Mutating a minibinder against a 2Fe-2S ferredoxin-type protein

The target is a 2Fe-2S ferredoxin-type domain-containing protein from Bdellovibrionota.

Target sequence: MPSVSISLNPDKPEEIQELEVELNQTIFDECEQKGIKLPHGCLAGSCGSCRIEVIEGSELLKPPSLIEQNTIDALKEEMIERYGEEFITGKEIRLSCRTRLINDGNVSFRPIK

Starting binder: DNEFRRRFREIVREGEENGSIPDRIIREMEAFIESLSENELRRIRNDLIELRDFLRRFFRRYGGSRRMIRFIAILEELLRLL

Predicted structure:
Amino acid sequence: MPSVSISLNPDKPEEIQELEVELNQTIFDECEQKGIKLPHGCLAGSCGSCRIEVIEGSELLKPPSLIEQNTIDALKEEMIERYGEEFITGKEIRLSCRTRLINDGNVSFRPIK
Amino acid sequence: DNEFRRRFREIVREGEENGSIPDRIIREMEAFIESLSENELRRIRNDLIELRDFLRRFFRRYGGSRRMIRFIAILEELLRLL
């Protein structure tokens, strides 16, 4: 069954919420529909407020589309300028409002401030 | 192309018959658009404009769900990048 594991509280990384999700739905929509609140703003993929770090399972996700990739690139530049390159090194940055799980398996992720 | 037009006609039919468009139909169109390559999207750019304009007019007249507002914003952003 496709599923996600979510680390919502950075101070309590052991607190993981798990839920089953439908394939080819955005992660944000599946979470909201099932009562899990993720940070968000425009929900169109241009503002970056729904940004997440994919911890495991990125290969199960649809690759970023035109809108998402454009915003991811801008977010990475902003994060590097604000926090330094080390902050994003080794991180897989996606937008929960645009990212779709397209393969059976588990994706773990956490929101990024 | 033919699939896009079919889904667009469904959106128009629902809106005209009911004064509202079910979120399911909007989500299905969004997912369909997301399945298209950049080249495919460029080829239907005028159709995307038509859809965006229809939804904006519909929203002004009847209002709409948060899903519709979100979808209009997605179309605006997509068109800006194409």

Nothing here has been tested at the bench: the structures and all effects on binding are computed predictions.

The first step, Leu78Ala, ranks lower than the starting design, which remains the baseline. Leu78, in the binder's fourth helix, rests against target Ile67, and with alanine the complex cannot be modelled reliably. In this sequence, the larger hydrophobic side chain may help seat the helix.

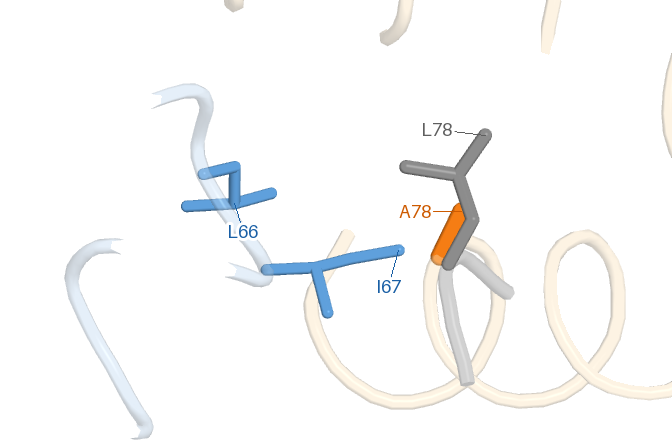
Leu78Ala beside target Leu66 and Ile67, with the old side chain gray, the new one orange and target residues blue. The close-ups each come from a single predicted structure, whose polar contacts are dashed; a bond that most other predictions lack is treated as absent in the text.

Ile74Val, in the same helix, ranks higher and becomes the baseline. Isoleucine touches target Ala44 and Arg98, whereas valine, one methyl group smaller, touches only Ala44. Binder Glu34 trades a hydrogen bond to target Ser65 for a salt bridge to Arg100, and binder Arg70 ends up near the like-charged Arg98. Less bulk may let the neighbouring charges settle better overall.

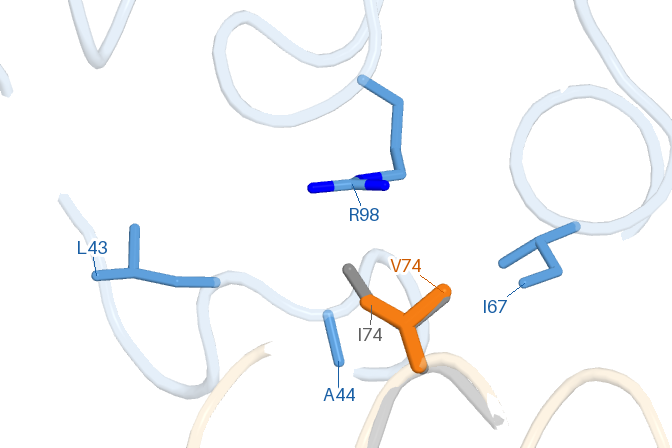
Ile74Val with target Leu43, Ala44, Ile67 and Arg98.

Glu38Asp leaves the ranking about level and is not kept. Glu38, in the third helix, lies against target Leu66, which the shorter aspartate only grazes. That contact seems to matter little.

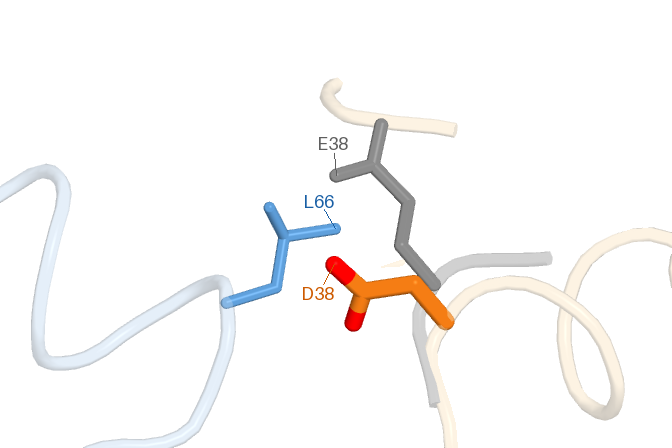
Glu38Asp next to target Leu66.

The calculation favors Phe32Ala, and it is carried forward. Neither residue at this second-helix position makes a lasting contact with the target. Binder Arg27 now meets target Asp29 and binder Glu38 leaves Leu66, so the benefit may be indirect, through how the helices sit.

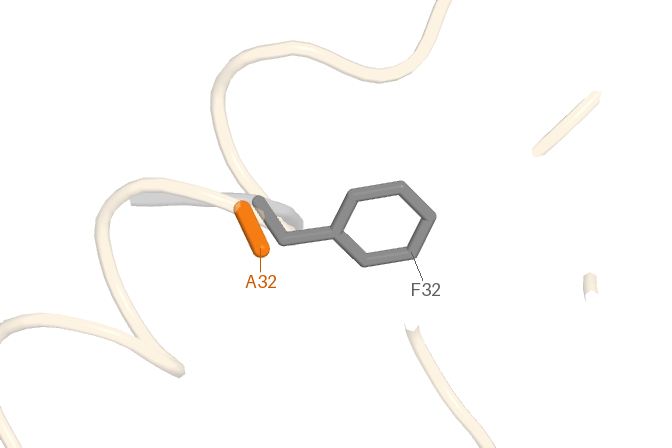
Phe32Ala, with no target residue close enough to draw.

With Glu30Ala, the design is expected to be a much weaker binder, so the glutamate stays. From the second helix it forms salt bridges with target Arg98 and Arg100. Alanine can pair with neither, and the model finds no convincing placement, suggesting that this acid is an anchor.

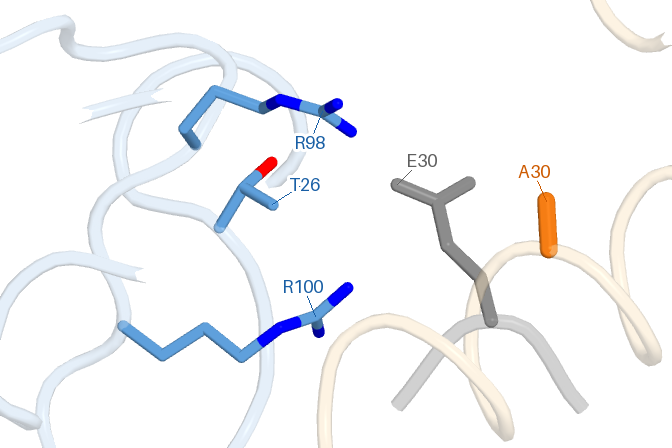
Glu30Ala with target Thr26, Arg98 and Arg100.

Val74Ile ranks lower and is dropped. The restored isoleucine touches target Arg98 again as well as Ala44, while binder Glu34 regains Ser65 and loses its salt bridge to Arg100. This mirrors the earlier swap and supports a preference for the smaller side chain.

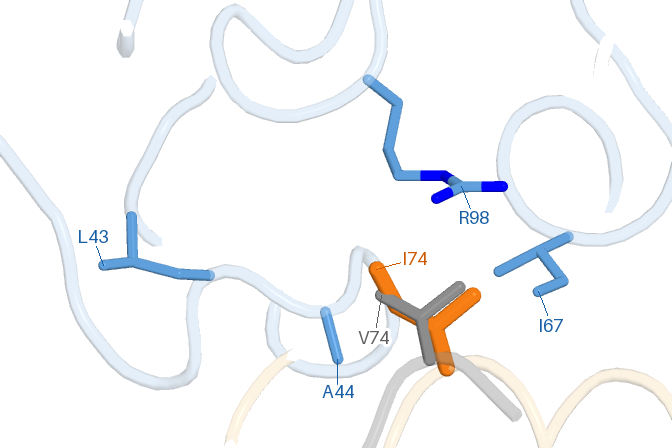
Val74Ile with target Leu43, Ala44, Ile67 and Arg98.

Arg27Thr is disfavored, leaving the baseline unchanged. Arginine reaches from the second helix to target Asp29, while threonine makes no sustained contact. A long side chain that can also form polar interactions probably suits this spot.

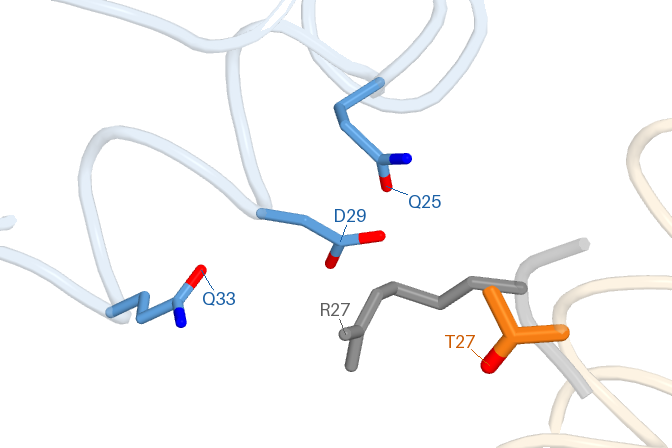
Arg27Thr near target Gln25, Asp29 and Gln33.

Glu77Lys ranks far lower and is set aside. Glu77, in the fourth helix, nestles against target Ser46 and Ile67. Lysine keeps Ile67 and hydrogen-bonds to Asn70, but leaves Ser46. Binder Arg66 gains a salt bridge to target Glu32, yet binder Arg27, Glu30 and Leu82 lose touch with Asp29, Arg100 and Leu66, respectively. The longer, positive side chain appears to shift the whole interface.

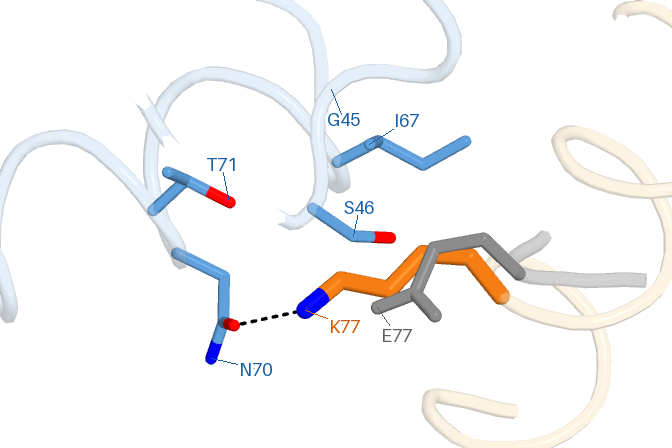
Glu77Lys with target Gly45, Ser46, Ile67, Asn70 and Thr71.

Glu34Asp is expected to make a stronger binder and becomes the baseline. This second-helix acid keeps its salt bridges to target Arg98 and Arg100 and now also sits snugly against Arg100. Aspartate offers the same charge on a shorter, less flexible side chain, which plausibly fits these arginines better.

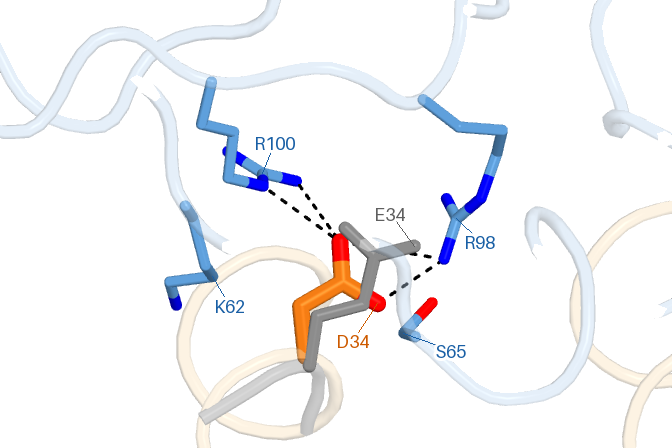
Glu34Asp with target Lys62, Ser65, Arg98 and Arg100.

Arg61Lys makes no real difference to the ranking and is not adopted. The mutation preserves the charge at a third-helix position where neither residue engages the target.

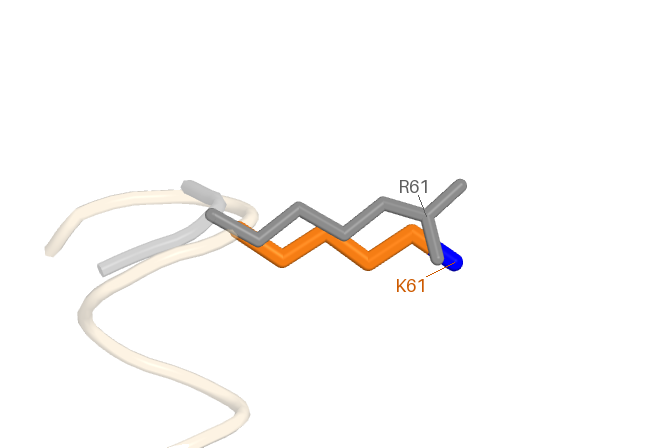
Arg61Lys, with no target residue within drawing range.

The calculation strongly disfavors Glu77Arg, so Glu77 remains. Arginine holds on to target Ile67 and hydrogen-bonds to Asn70 and Thr71, but gives up Ser46. Once more, binder Arg27 loses Asp29 and binder Glu30 loses Arg100. Both basic replacements fare badly despite new hydrogen bonds, though charge and length cannot be separated as causes.

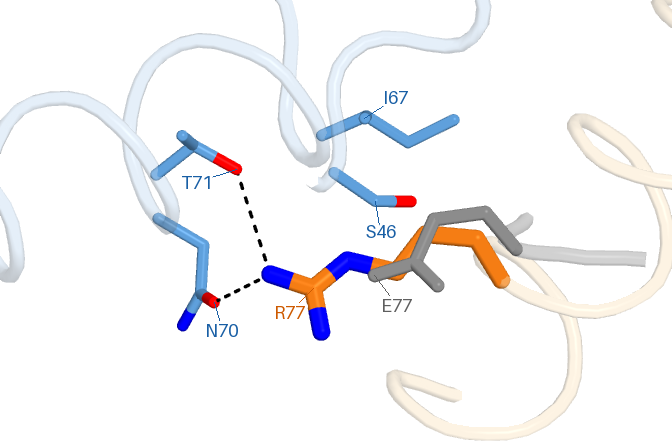
Glu77Arg with target Ser46, Ile67, Asn70 and Thr71.

Asp34Tyr, Arg66Asn and Leu82Phe together rank far lower and are discarded. In the baseline, Asp34 pairs with target Arg98 and Arg100, Arg66 in the fourth helix brushes Glu32, and the terminal Leu82 contacts Leu66. The variant has no dependable docked structure. Losing the acid is a likely cause, but this step does not isolate it.

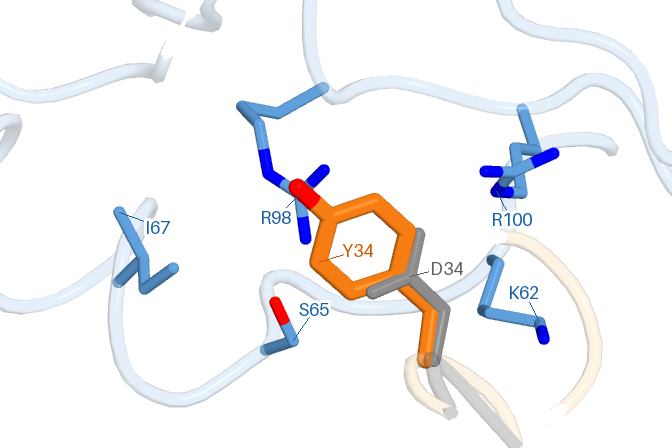
Asp34Tyr, with the variant laid onto the earlier design's pose, beside target Lys62, Ser65, Ile67, Arg98 and Arg100.

Glu38Lys, Ala73Gly and Leu78Ala rank higher as a set, and all enter the baseline. Lys38 lies against target Leu66 as glutamate did, Gly73 skims Ala44 as alanine did, and Ala78 still reaches Ile67. Binder Ser35 gains a hydrogen bond to target Lys62, and binder Leu41 meets Leu66. Binder Glu30 draws against Arg98 but loses Arg100, and binder Arg27 leaves Asp29. Smaller side chains may allow the binder to reseat, though no single mutation can be credited. Leu78Ala was disfavored alone in the starting design, so its effect evidently depends on the surrounding sequence.

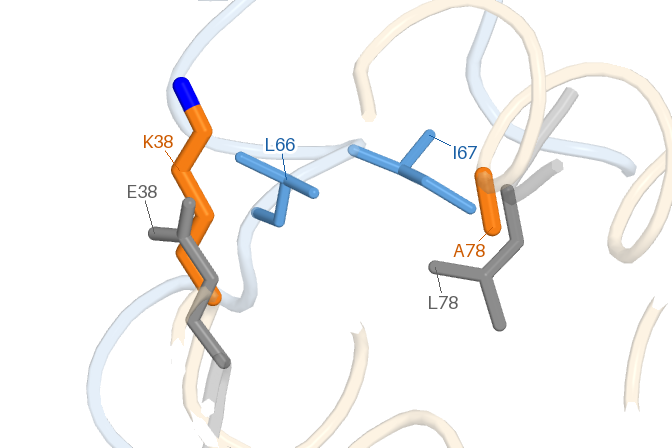
Leu78Ala and Glu38Lys with target Leu66 and Ile67.

The combination of Asp34Asn, Val74Ile and Leu81Phe is expected to bind much more weakly and is not retained. It neutralizes the partner of target Arg98 and Arg100, restores bulk beside Ala44, and puts an aromatic ring where Leu81 fits against Leu66, Ile67 and Asn70. No trustworthy complex emerges. Isoleucine was already disfavored alone, but any of these changes could contribute.

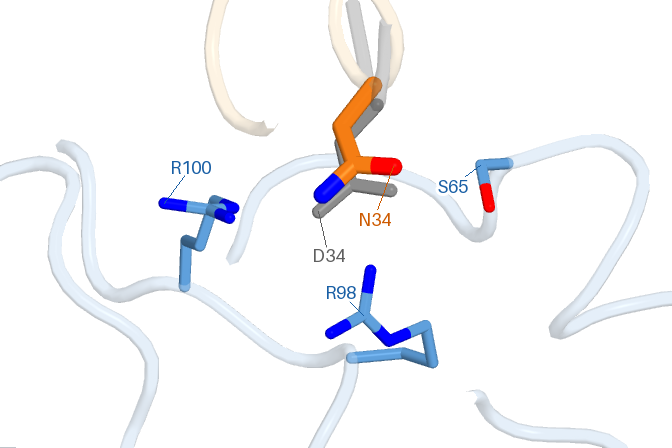
Asp34Asn, with the variant superposed on the earlier design's pose, near target Ser65, Arg98 and Arg100.

Glu17Arg, Phe59Glu, Met68Glu and Phe71Leu are jointly favored and form the new baseline. They lie in the first, third and fourth helices, and none has a steady target contact before or after. Binder Asp34 closes against target Arg98 as binder Glu30 eases away, and binder Arg66 forms a salt bridge with Glu32. The mutated residues' contacts do not explain the gain, which may arise within the binder's own fold.

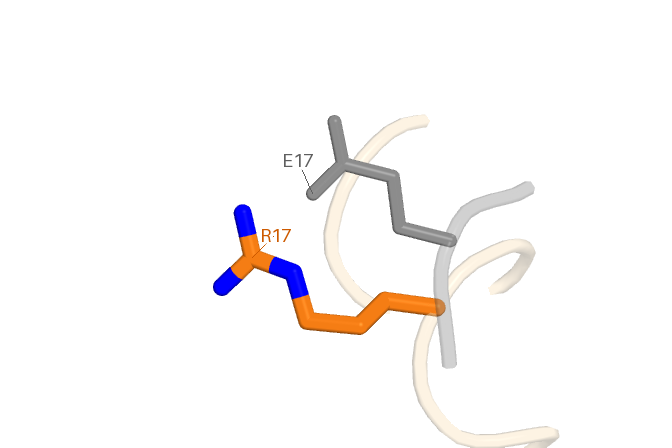
Glu17Arg, with no target residue near enough to show.

Leu82Val ranks about the same and is left out. Either residue only skirts target Leu66. Binder Arg66 loses its salt bridge to Glu32 at no evident cost, so that pairing seems dispensable.

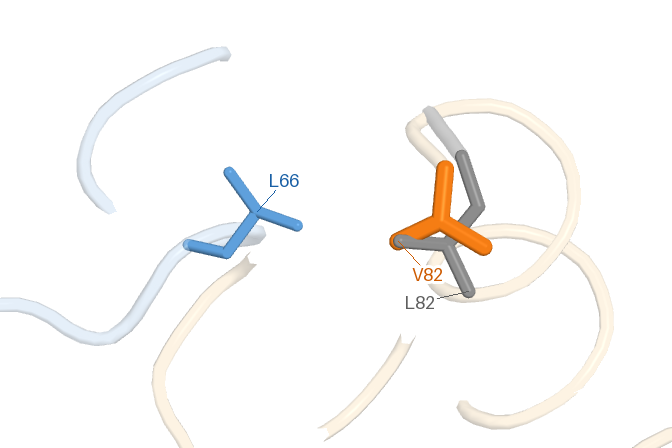
Leu82Val beside target Leu66.

Arg27Phe, Ala31Val and Arg70Ile together rank lower, and the baseline stands. Phe27 gives up arginine's hydrogen bond to target Gln25 and just grazes Asp29, while Val31 makes firmer contact with Arg100. Ile70 still touches Leu43 but loses the salt bridge to Asp29 and the hydrogen bonds to the backbone of Leu43 and Cys97. Binder Asp34 shifts toward Ser65, loosening against Arg98, and binder Arg67 now sits near that like charge. The lost polar contacts probably outweigh the added packing, although the individual effects are unresolved.

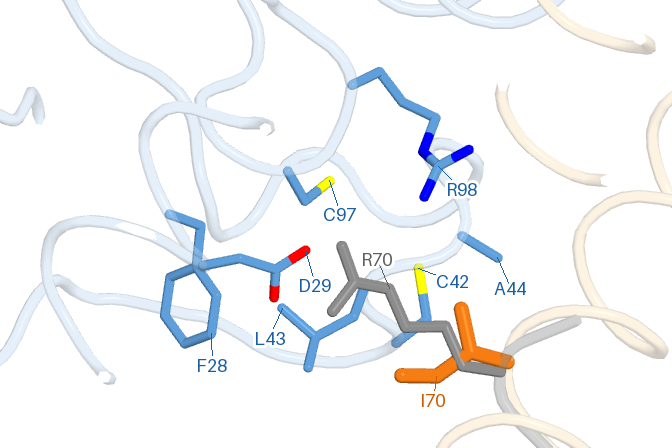
Arg70Ile with target Phe28, Asp29, Cys42, Leu43, Ala44, Cys97 and Arg98.

The best design is therefore the baseline formed by adding Glu17Arg, Phe59Glu, Met68Glu and Phe71Leu. It also carries Phe32Ala, Glu34Asp, Glu38Lys, Ala73Gly, Ile74Val and Leu78Ala, ranks far above the start, and has a confidently predicted interface.

Final binder: DNEFRRRFREIVREGERNGSIPDRIIREMEAAIDSLSKNELRRIRNDLIELRDFLRRFERRYGGSRREIRLIGVLEEALRLL

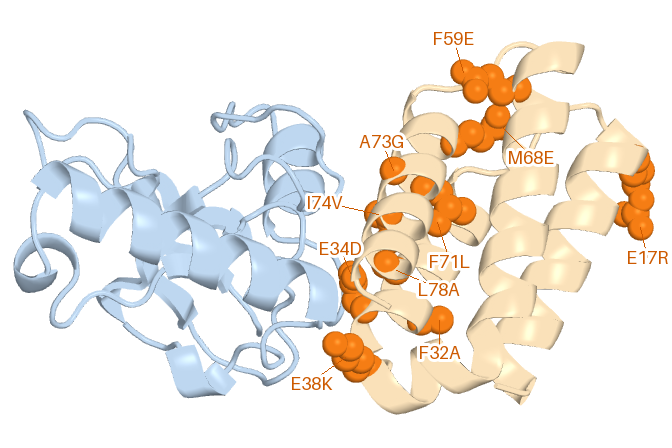
The final complex, with the target pale blue, the binder pale orange and side chains that differ from the start as orange spheres.

For this target, the predictions favor acids facing its Arg98 and Arg100: glutamate at binder position 30 and aspartate at 34. Target Asp29 is met by binder Arg67 and Arg70, the latter also hydrogen-bonding to loop backbone, although neither is tested alone. Arginine is also preferred to threonine at binder position 27.

Over the less polar surface, the predictions favor modest side chains, with valine at binder position 74 against target Ala44 and Glu77 against Ser46 and Ile67. Binder Lys38, Leu41, Ala78 and Leu81 cover the target's Leu66 and Ile67 patch, though alanine at 78 is favored only alongside other changes. They argue against removing the acid at 30, placing a basic residue at 77 or enlarging 74 to isoleucine. With less certainty, because these mutations come in groups, they also discourage a neutral residue at 34 and a hydrophobic one at 70.